# Redesigning a minibinder against a Pseudomonas histidine kinase

Let's begin with the surface our binder covers. On this Pseudomonas histidine kinase, a stretch of helix presents hydrophobic side chains, with loops and charged residues around them. Our helical minibinder lays its first two helices across that patch.

Here is the target: MSWNPRQLSARQSLMDSRTRMIDIQECLDHLELIPCDVDATQCLARHIRWLALSADTALLASTNGFCLELYNLINTPRFDKKMNDTTLQTLKKCCNLLAWQLELTNPRTGILHMDRREEIILLSELKKSLKSTLTITTRSFKTARLLTL

And here is the starting binder: MKKKKKLKKALKKYKEPFKRFNKYMVQAFKNKLKEGDVDLKEYLEFGKEVLERLKERLARNGDEESRKILEKLFKKHWKKFKKEIKKLYKEAKS

Predicted starting complex, target first:
């Protein structure tokens, strides 16, 4: 069995991405112990950014959108303060699904035969969780400012 | 008593990934069948590789007892996976 140079590069990139998921899991495990750890949230964001940039090859395009959506959601000011238990658990489910997408990606073609239903649901749940936290924070800020004036 | 409770917690943690393996790999095979002919041998080899990586990842920081549990789970789910994929393949060819 022989692989052309493009196939070998894509296989290596896929293997590197799978290894990166181990680092992501370590960040998430740390956040379960210390949820508001700024360093751990920044580390998580950097790993997901790395995956998004690595997935911009045509062969890994199947996971690119999911990685970019996750990165855009977590790479925001004060994300460490938005990290409640619901958000963390949903984020862990997202990263677990991403790990499965990488496992099931064909290393020769980059084709992924998983349907996107679970991805869509989890992203919606993550966005909803973050929106609820942001709304509460904004209300509290308005009230405190009014009272001090 | 604490040892038995810790073992139950570990077993629950390990079973879920193997259930997801079967779910996702079977779903992917069904989708692949809709797109045309599939190479049964190639897909089974692919599934075995995925399952081996799953077992190795879960065993990374486990003790000897955890490794024995993971080996049993590997054998169980590999047999189940092969049976289900072969069934789907035969149904698609009839």
């Amino acid at each position: 069995m022989s692989w052309n140079p493009r196939q070998l590069s894509a296989r290596q990139s896929l293997m590197d991405s799978r290894t990166r998921m181990i680092d992501i899991q370590e960040c998430l495990d740390h956040l379960e112990l210390i949820p508001c750890d700024v360093d751990a949230t920044q580390c998580l964001a950097r790993h997901i950014r790395w995956l998004a940039l690595s997935a911009d090859t045509a062969l890994l395009a199947s996971t690119n959108g999911f990685c970019l959506e996750l990165y855009n959601l977590i790479n925001t000011p004060r994300f460490d303060k938005k990290m409640n238990d619901t958000t963390l658990q949903t984020l862990k489910k997202c990263c677990n699904l991403l790990a499965w997408q990488l496992e099931l990606t064909n290393p020769r073609t980059g084709i992924l035969h998983m349907d996107r239903r679970e991805e869509i649901i989890l992203l919606s749940e993550l966005k909803k969780s973050l929106k609820s936290t942001l709304t509460i924070t904004t209300r509290s800020f308005k009230t405190a400012r009014l009272l001090t004036l | 008593m604490k040892k038995k409770k810790k073992l139950k917690k570990a077993l629950k943690k390990y079973k879920e990934p193997f259930k997801r393996f079967n779910k996702y790999m079977v779903q992917a095979f069904k989708n692949k069948l809709k797109e045309g002919d599939v190479d049964l041998k190639e897909y089974l080899e692919f599934g075995k590789e995925v399952l081996e990586r799953l077992k190795e990842r879960l065993a990374r920081n486990g003790d000897e007892e955890s490794r024995k549990i993971l080996e049993k789970l590997f054998k169980k789910h590999w047999k189940k996976f092969k049976k289900e994929i072969k069934k789907l393949y035969k149904e698609a060819k009839s």

All the structures and binding outcomes we discuss are computed predictions, with no experimental affinity measurements behind them. Each variant is built on, and compared with, the best design so far, which we call the template. Replacements always refer to the binder.

## Y24F/K32E

We start on the binder's first helix. Tyr24 lies against the target's Leu97, Trp100 and Met114 and hydrogen-bonds to its Glu118, while Lys32 rests on the target's His113. Computed for Y24F/K32E: much weaker binding, so the template stays.

The variant cannot be placed reliably on the target. Phenylalanine keeps the ring but lacks the hydroxyl that bonds to Glu118. That is a plausible cause, though the charge reversal at 32 may contribute.

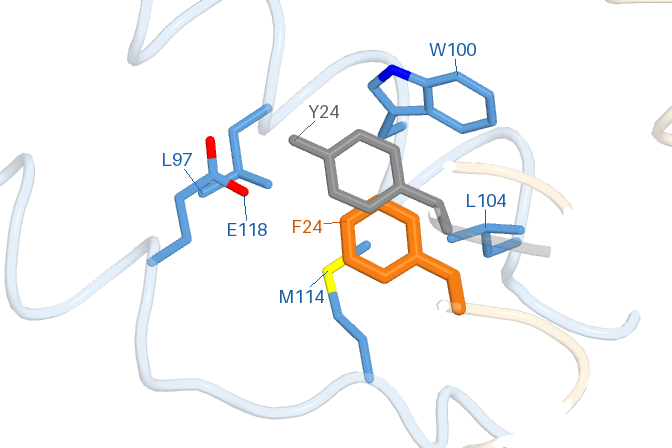
Y24F beside the target's Leu97, Trp100, Met114 and Glu118, with the old side chain gray, the new one orange and target residues blue. Dashes in these pictures mark polar contacts in a single prediction; only those that persist from model to model count as bonds in the text.

## Q27E/K32A

On the same helix, Gln27 hydrogen-bonds to the target's Asp115, and Lys32 meets its His113. The Q27E/K32A variant's predicted affinity probably stays level with the template, which we keep.

Glu27 finds no lasting partner, but Ala32 still touches His113, and the binder's Asp37 gains a hydrogen bond to that histidine. Loss and gain may cancel, and the long lysine seems dispensable.

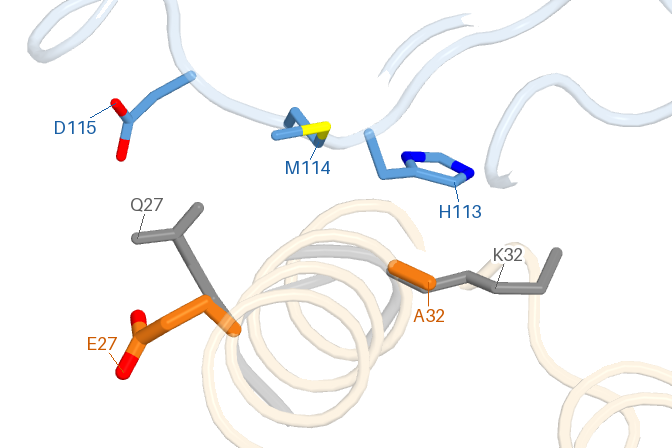
Q27E/K32A with the target's His113, Met114 and Asp115.

## R20N/Y24L/R60W

Arg20, on the first helix, leans on the target's Trp100 and forms a salt bridge with its Glu118. Tyr24 shares those partners, while Arg60, on the second helix, only grazes the target's Ile22. Computationally, the binder carrying R20N/Y24L/R60W binds far less favorably than the template, and we drop it.

No dependable binding arrangement emerges. Leucine has neither ring nor hydroxyl, and asparagine is short and neutral, so both links to Glu118 probably vanish together.

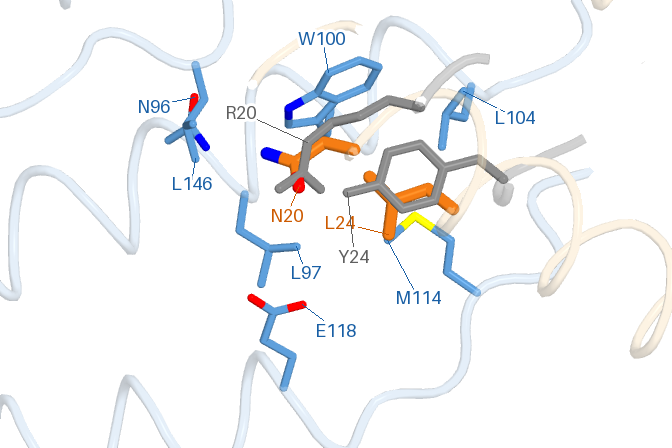
R20N and Y24L near the target's Asn96, Leu97, Trp100 and Glu118.

## F21L/F46Y/R57Q

Phe21, on the first helix, contacts the target's Trp100. From the second, Phe46 meets the target's Leu104, and Arg57 pairs with its Glu103. Predicted affinity after F21L/F46Y/R57Q: sharply reduced. The template stands.

The modelled complex is too uncertain to give us contacts. Losing an aromatic partner for Trp100, or bringing a hydroxyl near Leu104, could disturb the hydrophobic fit, but we cannot separate the replacements.

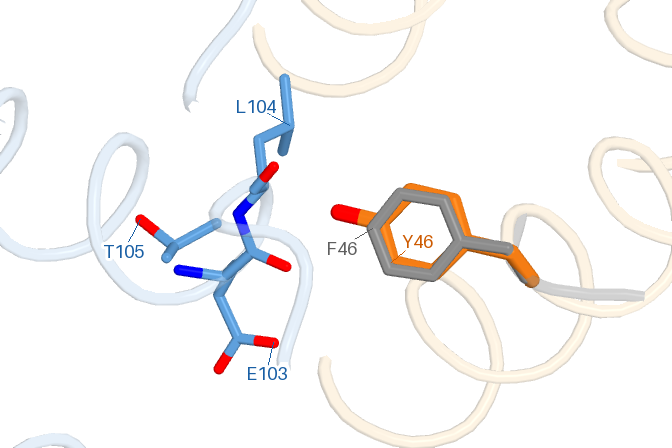
F46Y, laid onto the template's pose, beside the target's Glu103, Leu104 and Thr105.

## K32Q/E42Q/R53Y

Lys32 touches the target's His113, and Glu42, on the second helix, has no regular partner. Further along, Arg53 forms a salt bridge with the target's Glu103, despite the like charge of the target's Arg18 nearby. Judged against the template, K32Q/E42Q/R53Y confers greatly diminished predicted binding, and we set it aside.

Again, the binder's placement is uncertain. Since position 32 has already tolerated losing its lysine, suspicion falls more on Tyr53, which cannot supply a positive charge to Glu103.

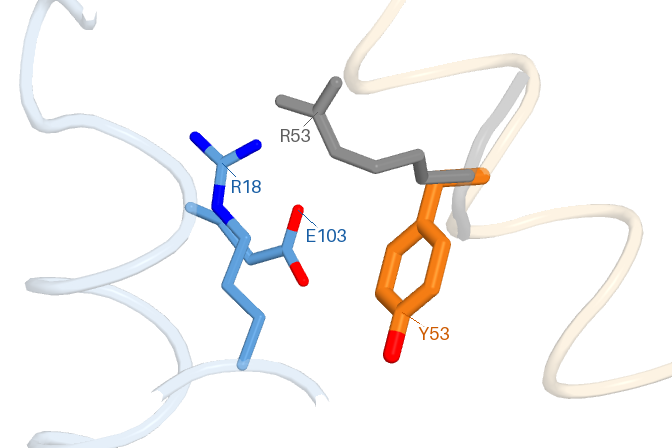
R53Y with the target's Arg18 and Glu103.

## Q27E/A28V

Back on the first helix, Gln27 bonds to the target's Asp115, and Ala28 sits against its His113. Under Q27E/A28V, interaction with the target is expected to be favored. This becomes our template.

Val28 reaches Leu104 as well as His113. Glu27 lies against Met114 and bonds to the backbone of Asp115, although their negative charges are close. The binder's Tyr24 and Val50 gain hydrophobic contacts, while its Met25 leaves Leu104 and its Arg57 loses the bridge to Glu103. Because Q27E brought no gain alongside K32A, fuller packing by valine is the likelier explanation, though it is never tested alone.

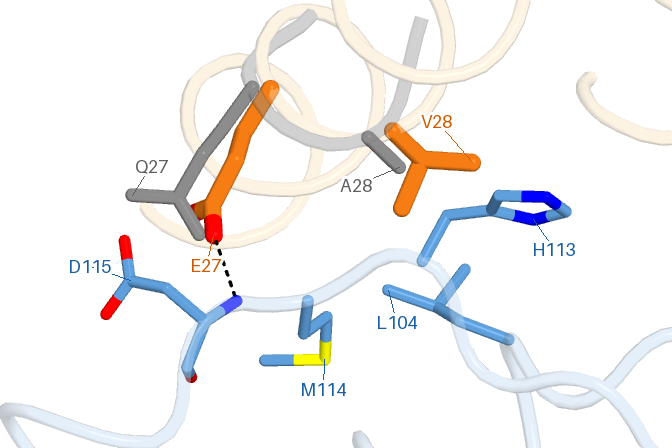
Q27E/A28V with the target's Leu104, His113, Met114 and Asp115.

## K2S/R20Q/K32A

Lys2 sits in a loop off the interface. Arg20 engages the target's Trp100 and Glu118, and Lys32 its His113. Computed for K2S/R20Q/K32A: tighter binding. We carry all three forward in the template.

Gln20 gives up the salt bridge but stays against Trp100, now hydrogen-bonding to both it and Asn96. Ala32 keeps touching His113, and the binder's Glu35 and Asp37 gain contacts there. Ser2 makes no contact. A well-placed amide and more room around the histidine may both help.

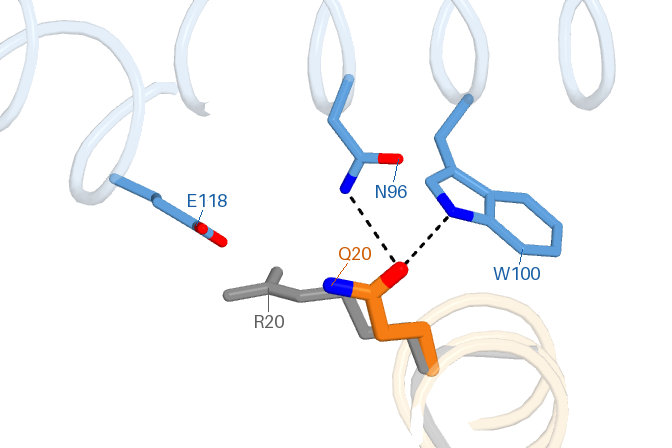
R20Q with the target's Asn96, Trp100 and Glu118.

## N31Y/E42D/R53Q

Asn31, on the first helix, rests on the target's His113 and bonds to its backbone. Glu42 brushes the target's Met1 and Arg108, and Arg53 bridges to its Glu103. The N31Y/E42D/R53Q variant's computed affinity probably sinks far below the template, so we discard it.

Tyr31 spreads over His113, Met114 and Asp115 but loses the backbone bond. Asp42 has no stable contact, and Gln53 hardly reaches Glu103. Broader contact apparently cannot make up for the lost polar pairings.

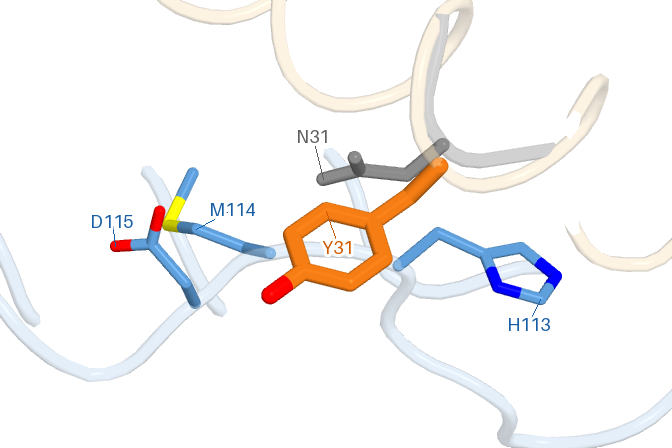
N31Y with the target's His113, Met114 and Asp115.

## Y24K/E27K/A32S

Tyr24 now spans the target's Leu97, Trp100, Leu104 and Met114 while bonding to its Glu118. Glu27 meets the target's Met114 and the Asp115 backbone, and Ala32 its His113. Computationally, the binder carrying Y24K/E27K/A32S binds unfavorably compared with the template, which remains.

Lys24 forms a salt bridge with Glu118, Lys27 forms one with Asp115, and Ser32 stays on His113. But position 24 loses Leu97 and Met114, the backbone bond at 27 goes, and the binder's Lys23 loses its own bridge to Glu118. Matching charges seem a poor substitute for that close fit.

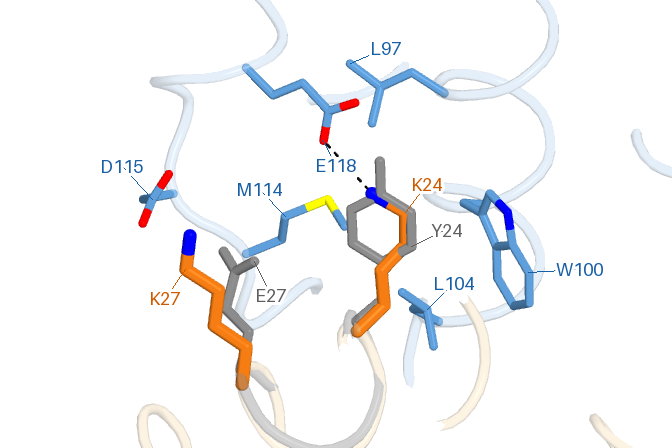
Y24K and E27K near the target's Trp100, Leu104, Asp115 and Glu118.

## Q20V/F21M/E27I

Gln20 hydrogen-bonds to the target's Asn96 and Trp100, Phe21 lies against that tryptophan, and Glu27 holds the target's Asp115 backbone. Modelled affinity after Q20V/F21M/E27I: greatly reduced. We keep the template.

Val20 and Met21 still touch Trp100, and Met21 reaches Leu104, but Ile27 merely skims His113. The hydrogen bonds from 20 and 27 are gone, and the binder's Tyr24 loses Leu97. These edge positions probably need polar groups, and the missing ring at 21 may add to the cost.

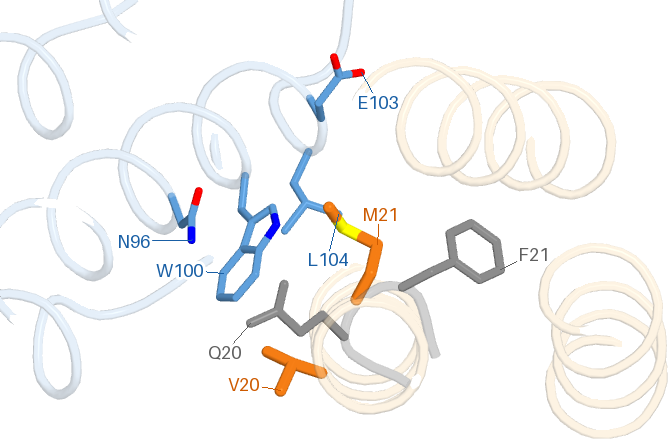
Q20V and F21M with the target's Asn96, Trp100, Glu103 and Leu104.

## Y24W/R53S

Tyr24 covers the target's hydrophobic patch and bonds to its Glu118, while Arg53 pairs with its Glu103. Judged against the template, Y24W/R53S confers much poorer predicted binding and goes no further.

Trp24 touches the same residues but makes no hydrogen bond to Glu118. The binder's Lys23 and Glu27 also lose their polar links, perhaps displaced by the larger ring. Ser53 is scarcely in contact with Glu103. Either replacement could account for the drop.

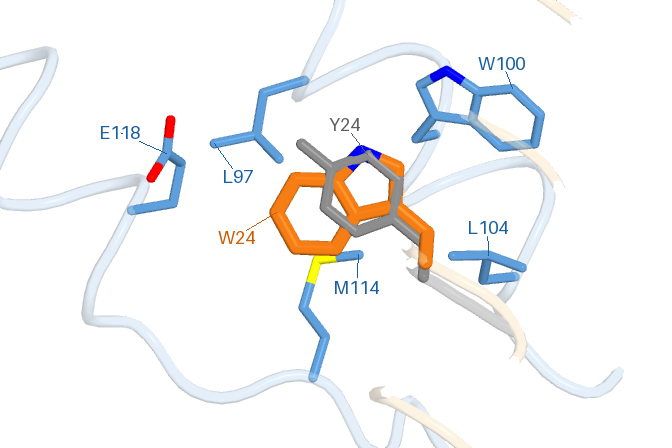
Y24W with the target's Leu97, Trp100, Leu104, Met114 and Glu118.

## K8E/F46M/N61K

Lys8, on the first helix, and Asn61, in a loop, have no steady partners. Phe46 rests on the target's Leu104. Under K8E/F46M/N61K, interaction with the target is expected to be essentially unaffected, and the template stays.

Glu8 remains off the interface, Met46 only brushes Pro107, and Lys61 grazes Asp29. Phe46's contact with Leu104 therefore seems expendable.

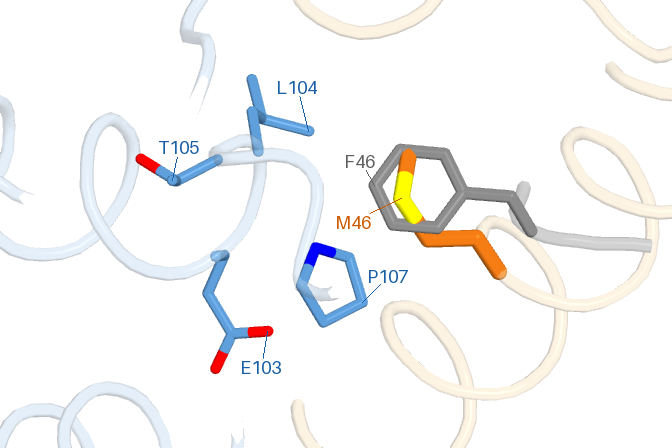
F46M with the target's Glu103, Leu104, Thr105 and Pro107.

## L7F/N22E/K23R

These all lie on the first helix, where Leu7 and Asn22 make no regular target contact and Lys23 bridges to the target's Glu118. Computed for L7F/N22E/K23R: roughly unaltered binding, so we retain the template.

Arg23 preserves the salt bridge, and the other new residues stay clear of the target. Either positive side chain appears to serve at 23.

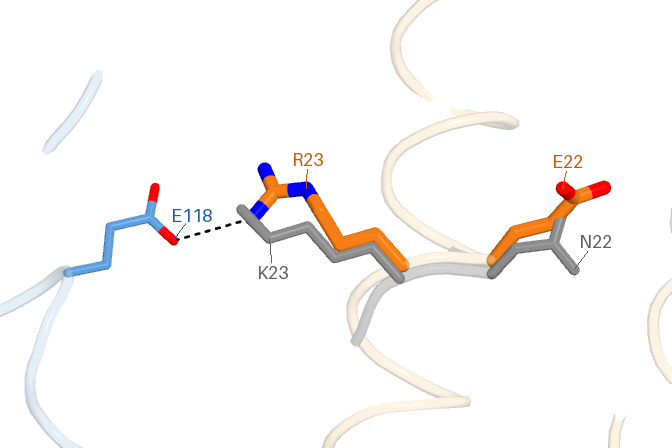
N22E and K23R with the target's Glu118.

## L11K/E84K

Neither Leu11, on the first helix, nor Glu84, on the third, has a steady target contact. The L11K/E84K variant's predicted affinity probably stays level with the template, which stands.

Neither lysine finds a partner. Extra positive charge away from the interface seems to matter little.

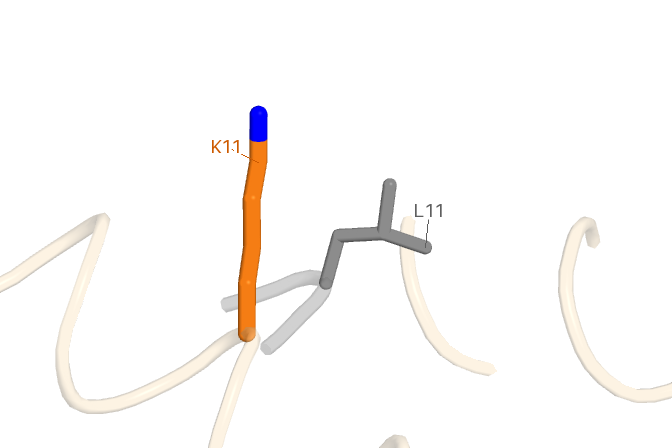
L11K, with no target residue close enough to be drawn.

## M25S/V38G/F46M

Met25 and Phe46 meet the target's Leu104 from the first and second helices, while Val38, in the connecting loop, has no target partner. Computationally, the binder carrying M25S/V38G/F46M binds favorably compared with the template, and takes its place.

Ser25 hardly touches Leu104, and Gly38 makes no contact, but Met46 now lies against Leu104, Asn106 and Pro107. The binder's Glu42 gains a hydrogen bond to Asn106, and its Val50 meets Trp100 and Glu103, although its Tyr24 loses Leu104. F46M brought no gain in different company, so perhaps the smaller serine and flexible glycine let the second helix settle closer.

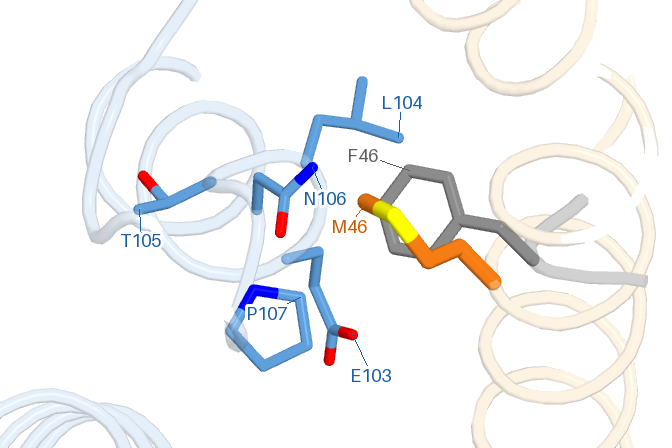
F46M with the target's Leu104, Asn106 and Pro107.

## S25N/E42L

Ser25 sits just at the edge of the target's Leu104. Glu42 hydrogen-bonds to the target's Asn106 and forms a salt bridge with its Arg108. Predicted affinity after S25N/E42L: reduced. The template stays.

Asn25 and the binder's Tyr24 both gain contact with Leu104. Leu42, however, only skims its former partners, and the binder's Met46 loses Asn106. Removing the carboxylate probably loosens the hold on this loop, though the larger residue at 25 may contribute.

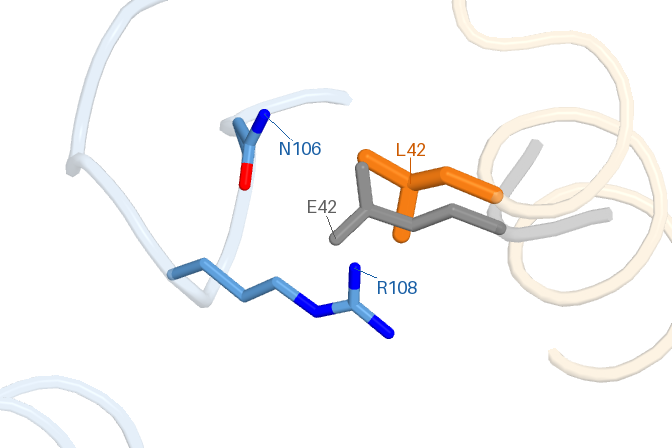
E42L with the target's Asn106 and Arg108.

## K2S/R20Q/M25S/Q27E/A28V/K32A/V38G/F46M

Together, these replacements give our best design. It has a confidently modelled interface and is predicted to bind far better than the starting binder.

Here is its sequence: MSKKKKLKKALKKYKEPFKQFNKYSVEVFKNALKEGDGDLKEYLEMGKEVLERLKERLARNGDEESRKILEKLFKKHWKKFKKEIKKLYKEAKS

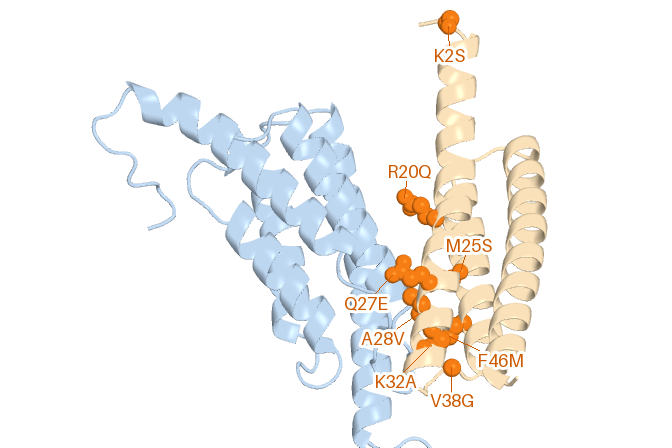
The whole final complex, with the target pale blue, the binder pale orange and side chains that differ from the start as orange spheres.

So what does this target want? The predictions favor hydrophobic cover for its Leu97, Trp100, Leu104 and Met114, supplied by the binder's Phe21, Tyr24, Val28, Met46 and Val50. Tyrosine suits 24 because it offers both a ring and a hydroxyl for the target's Glu118. Small side chains at 25 and 32 may leave room for their neighbors to fit.

Around that center, the predictions favor specific polar partners. The binder's Gln20 serves the target's Asn96 and Trp100, lysine or arginine at 23 serves Glu118, and Glu27 bonds to the Asp115 backbone. The binder's Asn31, Glu35 and Asp37 hold the target's His113, its Glu42 engages Asn106 and Arg108, and its Arg53 pairs with Glu103.

The predictions argue against replacing Phe21, Tyr24 or Arg53: every variant that does so fares worse, though always with other replacements alongside. They also discourage trading the hydrogen bonds at the edge for hydrophobic bulk, or giving up close packing just to match a charge.